Researcher: A glutamate sits in a glycine-rich loop of our target, a bacterial 2Fe-2S ferredoxin-type domain-containing protein.

Target: MINITFIDHLQQATRVQADVGASLMQAAVDNNMAGVVGECGGFGSCATCVCQVDASWVDRLPPPEAMESAMLESVAADLPNSRLCCQITLNADLAGLTVHLPESQY

Starting antibody Fv: VH: EVQLVQSGAEVKKPGSSVKVSCKASGGSFKFAVASWVRQAPGQGLEWMGGIFLQFGLTNYAQKFQGRVTITADESTSTAYMELSSLRSEDTAVYYCARKNLLPLDKHSWGQGTLVTVSS VL: NFMLTQPHSVSESPGKTVTISCTRSSGGSIGLNVYWYQQRPGSAPTTVIYRGIYRMSGVPDRFSGSIDSSSNSASLTISGLKTEDEADYYCQSTDYTENEVVFGGGTKLTVL

Predicted starting complex, target first:
């Protein structure tokens, strides 16, 4: 398991433990993070799972694949360091990952 | 509201394939998902898979992987589900459903298509 | 994958209130993104609730959804029960690691 920190729209930090191999989306859902809806219809690509990766972590993640990039251009064009939570698979190198959640995805 | 009209009932022999269509009255493919759900007689709902229409991404339930193919044609606003190697236990009503991921409050179901597999 | 468990059947009298439960098996939270579907005999399903608590357009306000994280369950509550509410009801959630949609087994509501 690894530690993940979610920072909500009120700047409240919630530290959770998540299994390696789980998606960041599943970790958010398992801990009832309100800023993430996770409506992906079973595709692993959610228009409602946008987060912003903390500046200290941006360069430590693999870059988004083409489909994620296209989705982010549609739903998060003005958000720096944005990613889709469903597209981040947790591994040991992400221990301590910090992400910021919006108030509502819509 | 998007309206979904499915193709008519079919009777098939074991080992054959069936392709069910689901025509939408309109609506953009942007942020739209079409799903296929079946219901055997007297049973509950079973998700088969779907297609993220905007990007043509498909995802299939593991149970149907290798037998199901879901496609869509934007020019006709139609999604398709093809199930191969039919068996008698594939006898069911097949439903399509369509929703937008953005906004989330639009969700429509087709009328259902009965597929009967008998020898 | 996880399972969503619903009671096989529930019954109640017209004018009363019924609650249908949907409980996720162990291994994770049911979350907030739960759908409820109504299926009358011989008809296609219709969507009643999305995101656990929001009613679809045209659904009477006597239908409500809720999430109880302590029991890892979602609930559909129908107050002022009417005979036309007699139907099968299904909950649905998503496995975000396996990328699969999961339906509950369904609940037959009888209005006596």
């Amino acid at each position: 398991m690894i530690n993940i920190t979610f920072i909500d729209h009120l700047q409240q930090a919630t530290r959770v433990q998540a299994d390696v191999g789980a998606s960041l989306m599943q970790a958010a859902v398992d801990n009832n993070m309100a800023g993430v809806v996770g409506e992906c219809g079973g595709f692993g690509s959610c228009a409602t799972c946008v987060c912003q990766v903390d500046a200290s972590w941006v360069d430590r993640l693999p870059p988004p694949e083409a489909m994620e990039s296209a989705m982010l251009e549609s739903v998060a064009a003005d958000l720096p360091n944005s990613r889709l939570c469903c597209q981040i698979t947790l591994n040991a190198d992400l221990a301590g990952l910090t992400v910021h959640l919006p108030e509502s995805q819509y | 509201e998007v309206q979904l009209v499915q193709s008519g009932a079919e009777v098939k022999k074991p080992g054959s394939s069936v392709k069910v269509s689901c025509k939408a009255s309109g609506g953009s493919f942007k942020f739209a998902v079409a799903s296929w759900v079946r219901q055997a007689p007297g049973q509950g709902l079973e998700w088969m898979g779907g297609i993220f229409l905007q990007f043509g991404l498909t995802n299939y339930a593991q149970k149907f992987q290798g037998r199901v193919t879901i496609t869509a044609d934007e020019s006709t606003s139609t999604a398709y589900m093809e199930l191969s190697s039919l068996r008698s236990e594939d006898t069911a009503v097949y439903y399509c459903a369509r929703k937008n991921l953005l906004p989330l409050d639009k969700h429509s179901w087709g009328q259902g298509t009965l597929v009967t597999v008998s020898s | 994958n996880f399972m969503l468990t619903q009671p096989h059947s529930v019954s109640e009298s017209p004018g009363k209130t019924v609650t249908i439960s949907c409980t996720r098996s162990s291994g994770g939270s049911i979350g907030l993104n739960v759908y409820w579907y109504q299926q009358r005999p011989g008809s296609a399903p219709t969507t009643v609730i999305y995101r656990g608590i929001y009613r679809m357009s045209g659904v009477p306000d006597r239908f409500s959804g809720s999430i109880d994280s302590s029991s890892n369950s979602a609930s559909l509550t129908i107050s002022g029960l009417k005979t036309e509410d007699e139907a099968d009801y299904y909950c649905q959630s998503t496995d975000y690691t396996e990328n699969e949609v999961v339906f509950g087994g369904g609940t037959k509501l009888t209005v006596l």

Modeller: All structures and mutation effects here are computed, not measured. H: and L: mark the antibody's heavy and light chains, each numbered sequentially; target residues have no prefix.

Researcher: Does the L:G28S/L:R51K variant gain or lose affinity?

Modeller: It loses predicted affinity. Beforehand, L:Gly28 in CDR-L1 grazes Asp30, and L:Arg51 in CDR-L2 rests against Val37. Lysine may replace arginine's broad, flat tip poorly, but the variant cannot be placed reliably.

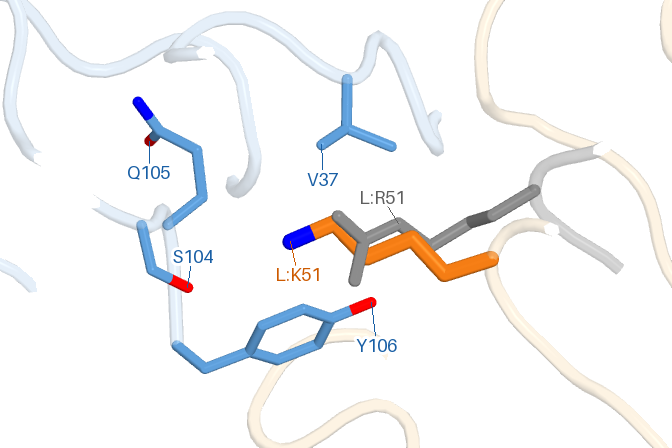
L:R51K near Val37 and Tyr106, with the old side chain gray, the new orange and target residues blue. Dashes in these pictures mark polar contacts in a single prediction; the text goes by what most predictions agree on, which may be fewer bonds.

Researcher: Does L:G31E/L:N33D/L:Y35H/L:R51V make a better or worse binder?

Modeller: A far worse one, as modelled, with no dependable pose. L:Gly31 lies by Val29, while L:Asn33 and L:Tyr35 in CDR-L1 hydrogen-bond to Glu39. Adding acids and removing an arginine plausibly repels that glutamate.

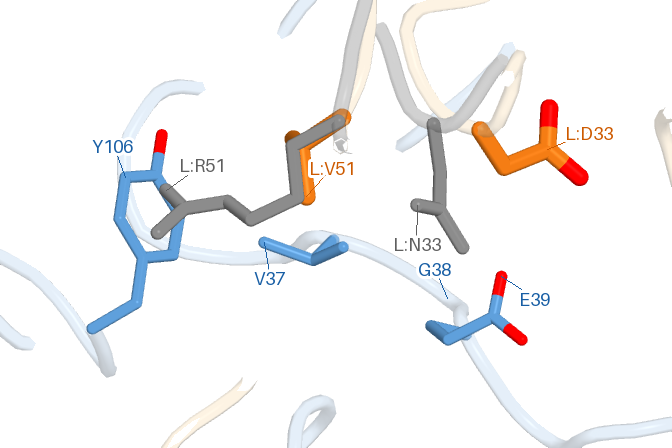
L:N33D/L:R51V with Val37, Gly38 and Glu39.

Researcher: Is H:L104N/L:S29K/L:L32F/L:N33H beneficial, detrimental or neutral?

Modeller: Strongly detrimental in the prediction. H:Leu104 in CDR-H3 originally meets Glu39 and Thr48, L:Ser29 hydrogen-bonds to Asp30 and Asn32, and L:Leu32 brushes Ala34. The new contacts are uncertain, but a bulkier CDR-L1 may fit poorly.

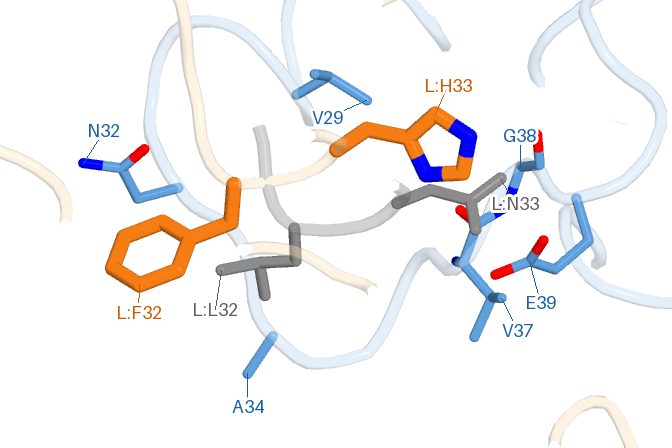
L:L32F/L:N33H with Ala34, Val37 and Glu39.

Researcher: Tell me whether H:N59Q/L:S29Y gains or loses affinity.

Modeller: Predicted affinity falls, and the pose is unclear. H:Asn59 in CDR-H2 hydrogen-bonds to the Gly42 backbone and touches Phe43. Glutamine may overreach, or tyrosine may crowd Asp30.

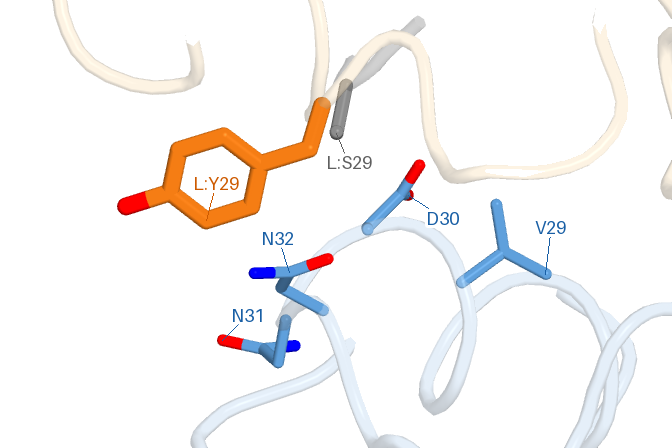
L:S29Y beside Asp30 and Asn32.

Researcher: Is the binder better or worse with H:G50I/L:G31I?

Modeller: Far worse, by prediction. H:Gly50 in CDR-H2 skims Phe43, as L:Gly31 does Val29 and Asn32. Neither spot necessarily has room for a branched side chain, though no reliable structure confirms a clash.

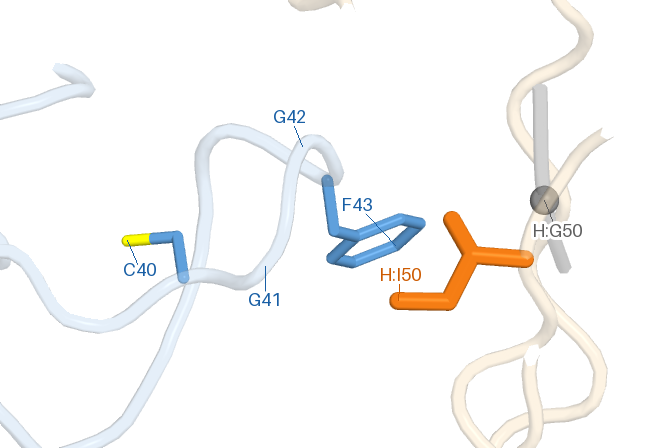
H:G50I beside the loop from Cys40 to Phe43.

Researcher: Choose a label for H:L102I/L:S29N: beneficial, detrimental or neutral.

Modeller: About neutral, as computed. In CDR-H3, H:Ile102 keeps leucine's hydrophobic contacts with Ala47 and Val75 but loses Tyr106. L:Asn29 trades the Asn32 hydrogen bond for one to the Asp30 backbone. The starting Fv remains the best design so far.

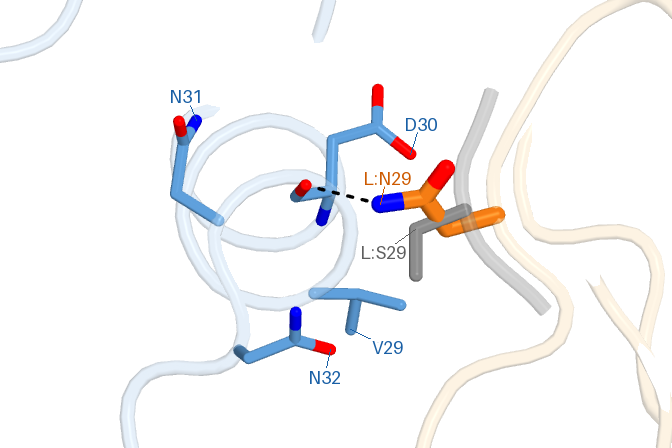
L:S29N with Asp30 and Asn32.

Researcher: Does H:G50L/L:S29K raise or lower affinity?

Modeller: It sharply lowers expected affinity, leaving the placement uncertain. Leucine may crowd Phe43 where glycine leaves space, and lysine may be too long to copy serine's bond to Asn32.

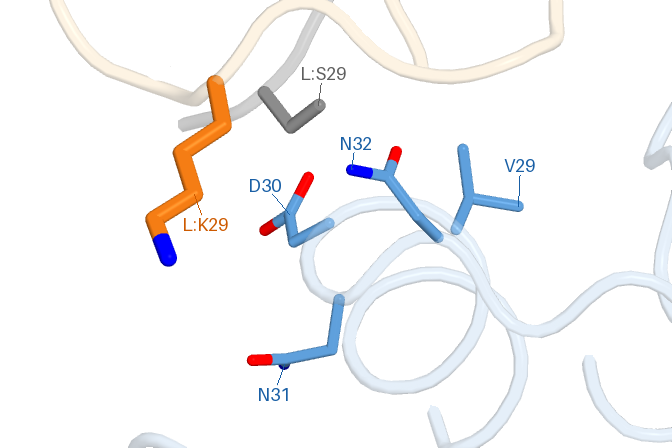
L:S29K near Asp30 and Asn32.

Researcher: Would H:G50N/H:L101K/L:N33K/L:Y96W bind better or worse?

Modeller: Far worse, the prediction says, without a trustworthy pose. H:Leu101 and L:Asn33 originally contact Glu39, while L:Tyr96 in CDR-L3 nestles against Met25, Gln26 and Cys40 and hydrogen-bonds to the Gly38 backbone. Tryptophan lacks that hydroxyl, and lysines near the glutamate do not rescue this combination.

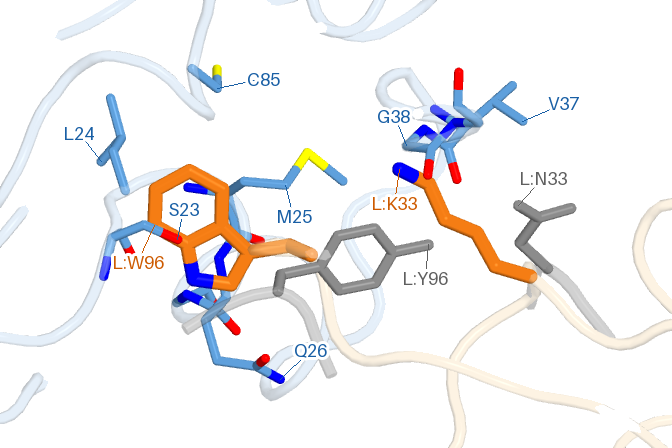
L:N33K/L:Y96W laid onto the earlier design's pose, near Met25, Gln26 and Glu39.

Researcher: Which label fits H:G50Y/L:G28D/L:N33S/L:Y35F?

Modeller: Highly detrimental, as modelled. Phenylalanine lacks the hydroxyl that L:Tyr35 offers Glu39, serine shortens a neighbouring donor, aspartate could repel Asp30, and tyrosine could crowd Phe43. With the geometry unresolved, these remain inferences.

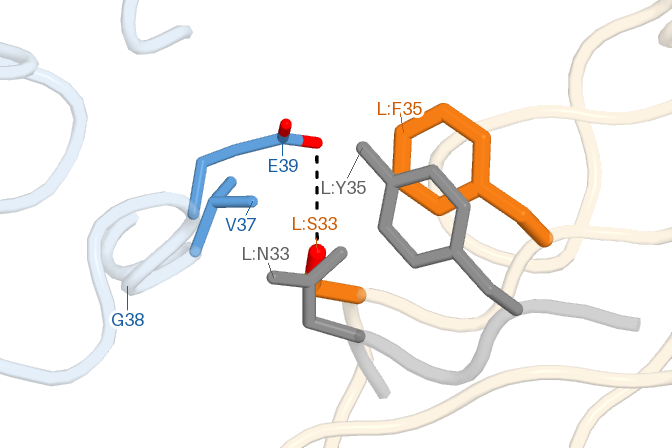
L:N33S/L:Y35F with Val37, Gly38 and Glu39.

Researcher: Is affinity gained or lost with H:K30T/H:G50V/H:N59H/L:Y96F?

Modeller: Much predicted affinity is lost, and no clear arrangement emerges. H:Lys30 in CDR-H1 only grazes Ser74. Likelier causes are valine's bulk near Phe43 and disrupted hydrogen bonds from H:Asn59 to Gly42 and L:Tyr96 to Gly38.

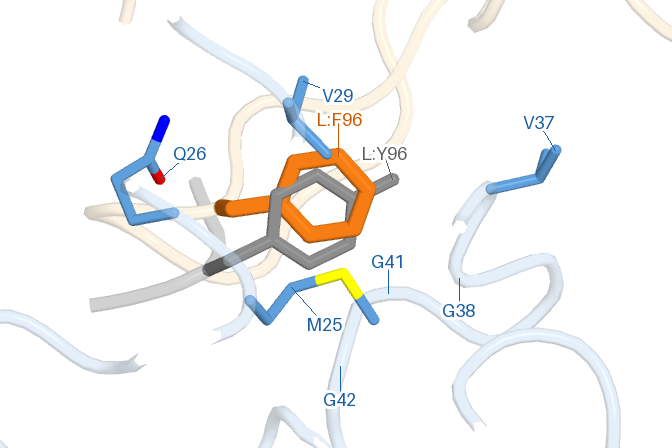
L:Y96F among Met25, Gln26 and Gly38.

Researcher: Does H:F55H/H:L57I/H:L101P/L:Y35H improve or worsen the binder?

Modeller: It is predicted to worsen it greatly. In CDR-H2, H:Phe55 covers helical Met67, Ala70 and Met71, with H:Leu57 also on Met67. Histidine may suit that greasy patch poorly, while proline and the other histidine replace partners of Glu39. Where the new residues sit is unclear.

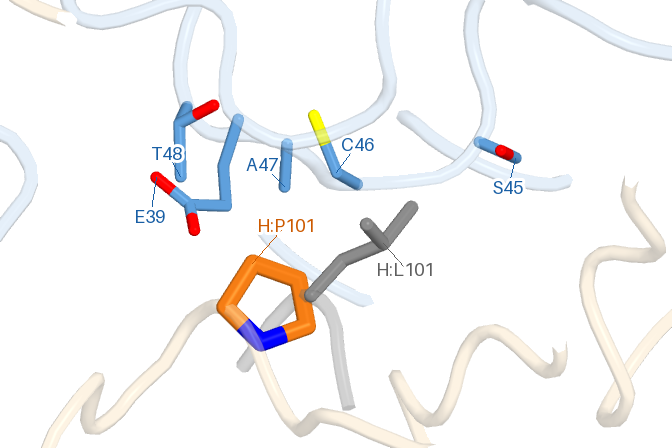
H:L101P near Glu39, Ala47 and Thr48.

Researcher: How would you label H:F55M/L:N33R?

Modeller: Very detrimental, as computed, with no settled pose. Methionine gives up the aromatic face against the helix. Arginine complements Glu39 in charge but may be too long for asparagine's place.

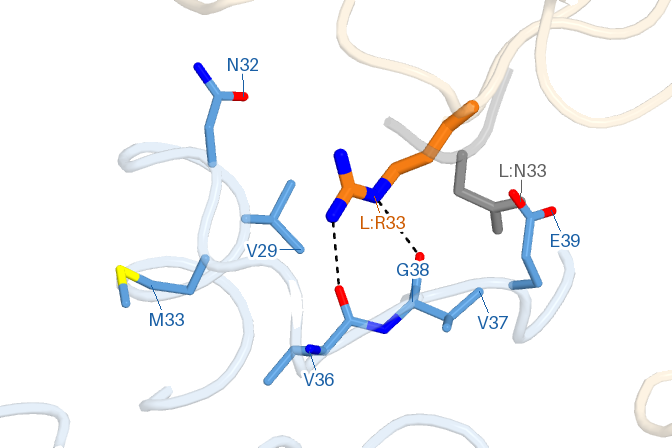
L:N33R with Val37, Gly38 and Glu39.

Researcher: Does H:I51S/L:V101S gain or lose affinity?

Modeller: It loses heavily in the prediction and cannot be positioned confidently. H:Ile51 in CDR-H2 scarcely reaches Phe43, and L:Val101 in CDR-L3 only skirts Gly41 and Gly42, so contacts do not explain this. These hydrophobic residues may support their own loops.

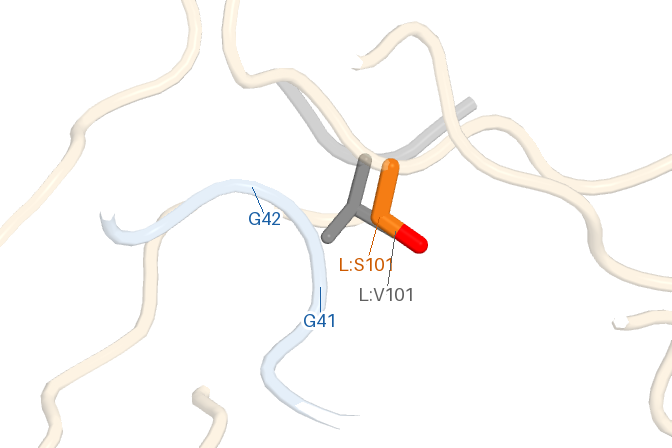
L:V101S beside Gly41 and Gly42.

Researcher: Does L:S29N/L:L32R/L:I53T/L:T94E give a better or worse binder?

Modeller: A far better one, as predicted, and it becomes the best design so far. Where L:Thr94 in CDR-L3 hardly meets the target, L:Glu94 hydrogen-bonds to the backbone of Cys40, Gly41 and Gly42. A carboxylate suits a loop presenting backbone NH groups.

L:Asn29 bonds to Asp30 and Asn32, L:Arg32 settles against Ala34, and position L:53 stays without steady contact. L:Arg51 gains a bond to the Tyr106 backbone, while the hydrogen bonds from L:Asn33 to Glu39 and L:Tyr96 to Gln26 disappear. L:Glu94 is a plausible contributor, but no variant isolates it.

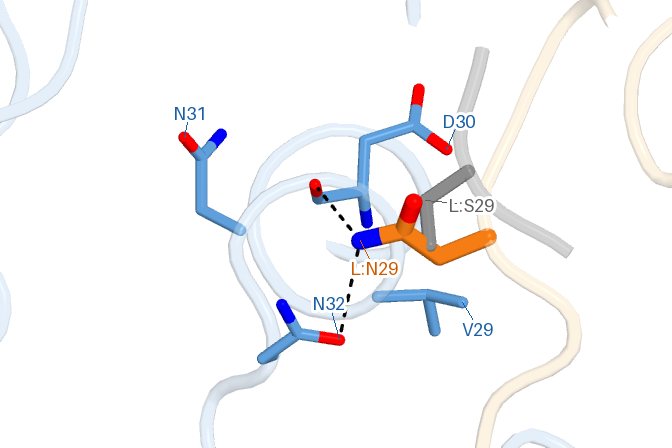
L:S29N with Val29, Asp30 and Asn32.

Researcher: On that background, is H:L57K/H:L104R beneficial, detrimental or neutral?

Modeller: Beneficial by prediction, and both mutations carry forward. H:Leu57 touches Phe43 and Met67; lysine still lies against Phe43 and adds a hydrogen bond to its backbone, while H:Phe52 picks up Met67. H:Arg104 gives up leucine's Glu39 contact and finds no steady partner. Lysine's hydrocarbon stem and polar tip may explain the gain, though the two mutations are not separated.

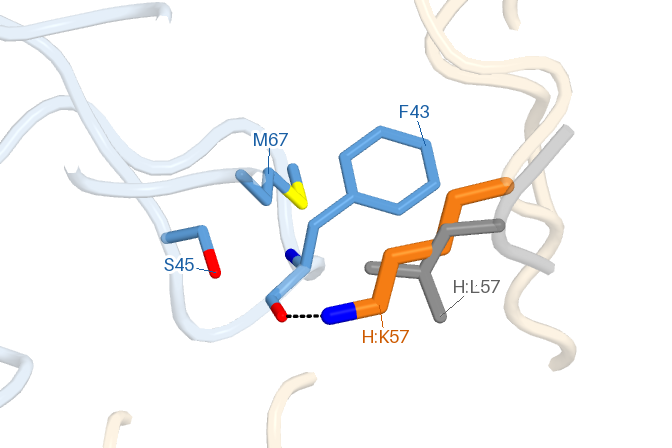
H:L57K with Phe43, Ser45 and Met67.

Researcher: Tell me whether adding L:R51K/L:Y96S gains or loses affinity.

Modeller: Modelled affinity drops steeply. In the best design so far, L:Arg51 forms a salt bridge with Glu39 and bonds to the Gln105 backbone; lysine merely brushes Val37 and Glu39. L:Ser96 bonds to Gln26 but loses tyrosine's broad packing and Gly38 bond. A salt bridge gained between H:Lys99 and Glu39 apparently cannot compensate.

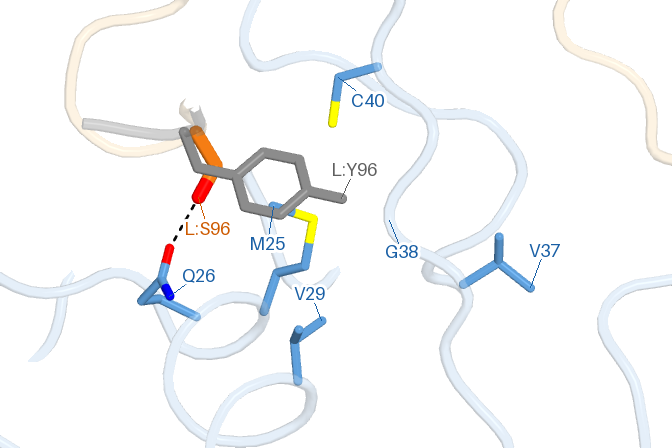
L:Y96S with Met25, Gln26, Gly38 and Cys40.

Researcher: Is H:K30R/H:L102I/H:P103L/L:N33G a better or worse binder?

Modeller: Worse, as computed. Positions H:30 and H:102 remain marginal, and H:Leu103 loses proline's faint contacts. L:Gly33 bonds backbone to backbone with Val37 but gives up asparagine's Gly38 bond and Glu39 packing. H:Lys57 also releases Phe43. These losses seem to outweigh new bonds from H:Arg104 to Glu39 and Tyr106, and from L:Arg51 to Glu39.

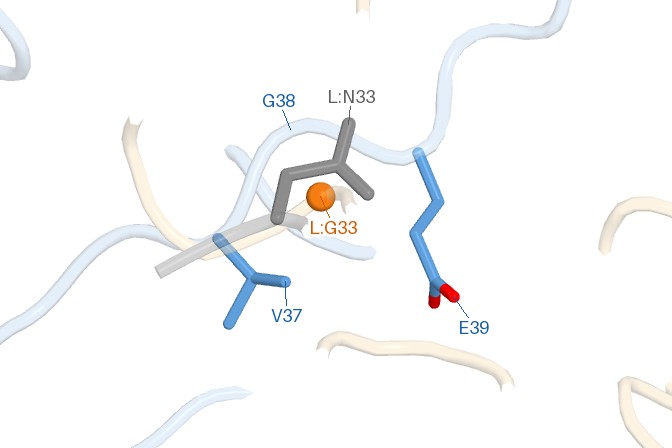
L:N33G beside Val37, Gly38 and Glu39.

Researcher: Which design is best overall?

Modeller: The one carrying H:L57K/H:L104R/L:S29N/L:L32R/L:I53T/L:T94E. It is predicted to bind far better than the start, with moderate confidence in its interface.

Final design: VH: EVQLVQSGAEVKKPGSSVKVSCKASGGSFKFAVASWVRQAPGQGLEWMGGIFLQFGKTNYAQKFQGRVTITADESTSTAYMELSSLRSEDTAVYYCARKNLLPRDKHSWGQGTLVTVSS VL: NFMLTQPHSVSESPGKTVTISCTRSSGGNIGRNVYWYQQRPGSAPTTVIYRGTYRMSGVPDRFSGSIDSSSNSASLTISGLKTEDEADYYCQSEDYTENEVVFGGGTKLTVL

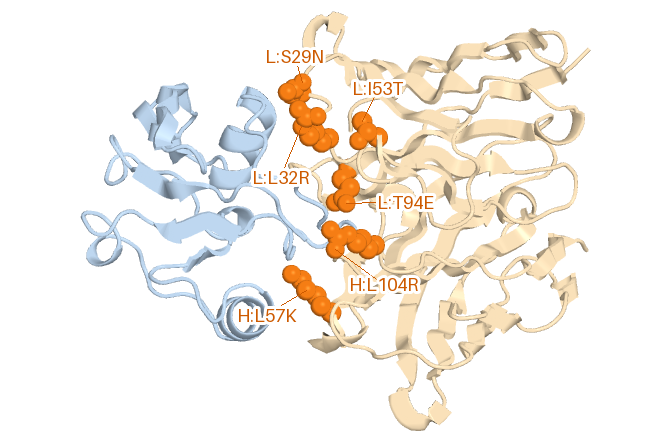
The final complex, with the target pale blue, the binder pale orange and the changed side chains as orange spheres.

Researcher: What does this target want from a binder?

Modeller: The predictions favor polar side chains that reach the backbone from Gly38 to Phe43: a carboxylate at L:94, and donors at L:Asn33, L:Tyr96, H:Asn59 and H:Lys57. Glu39 takes a hydroxyl from L:Tyr35 and a positive charge from L:Arg51, while Asp30 and Asn32 suit a small polar residue at L:29. Aromatic rings supply the packing, with H:Phe31, H:Phe52 and H:Phe55 along the Met67 helix and L:Tyr96 against Met25.

They disfavor enlarging H:Gly50, replacing L:Asn33 or the interface aromatics, shortening L:Arg51, putting bulk at L:29, and making H:Ile51 and L:Val101 polar. Every variant combines mutations, so each single-position preference is an inference.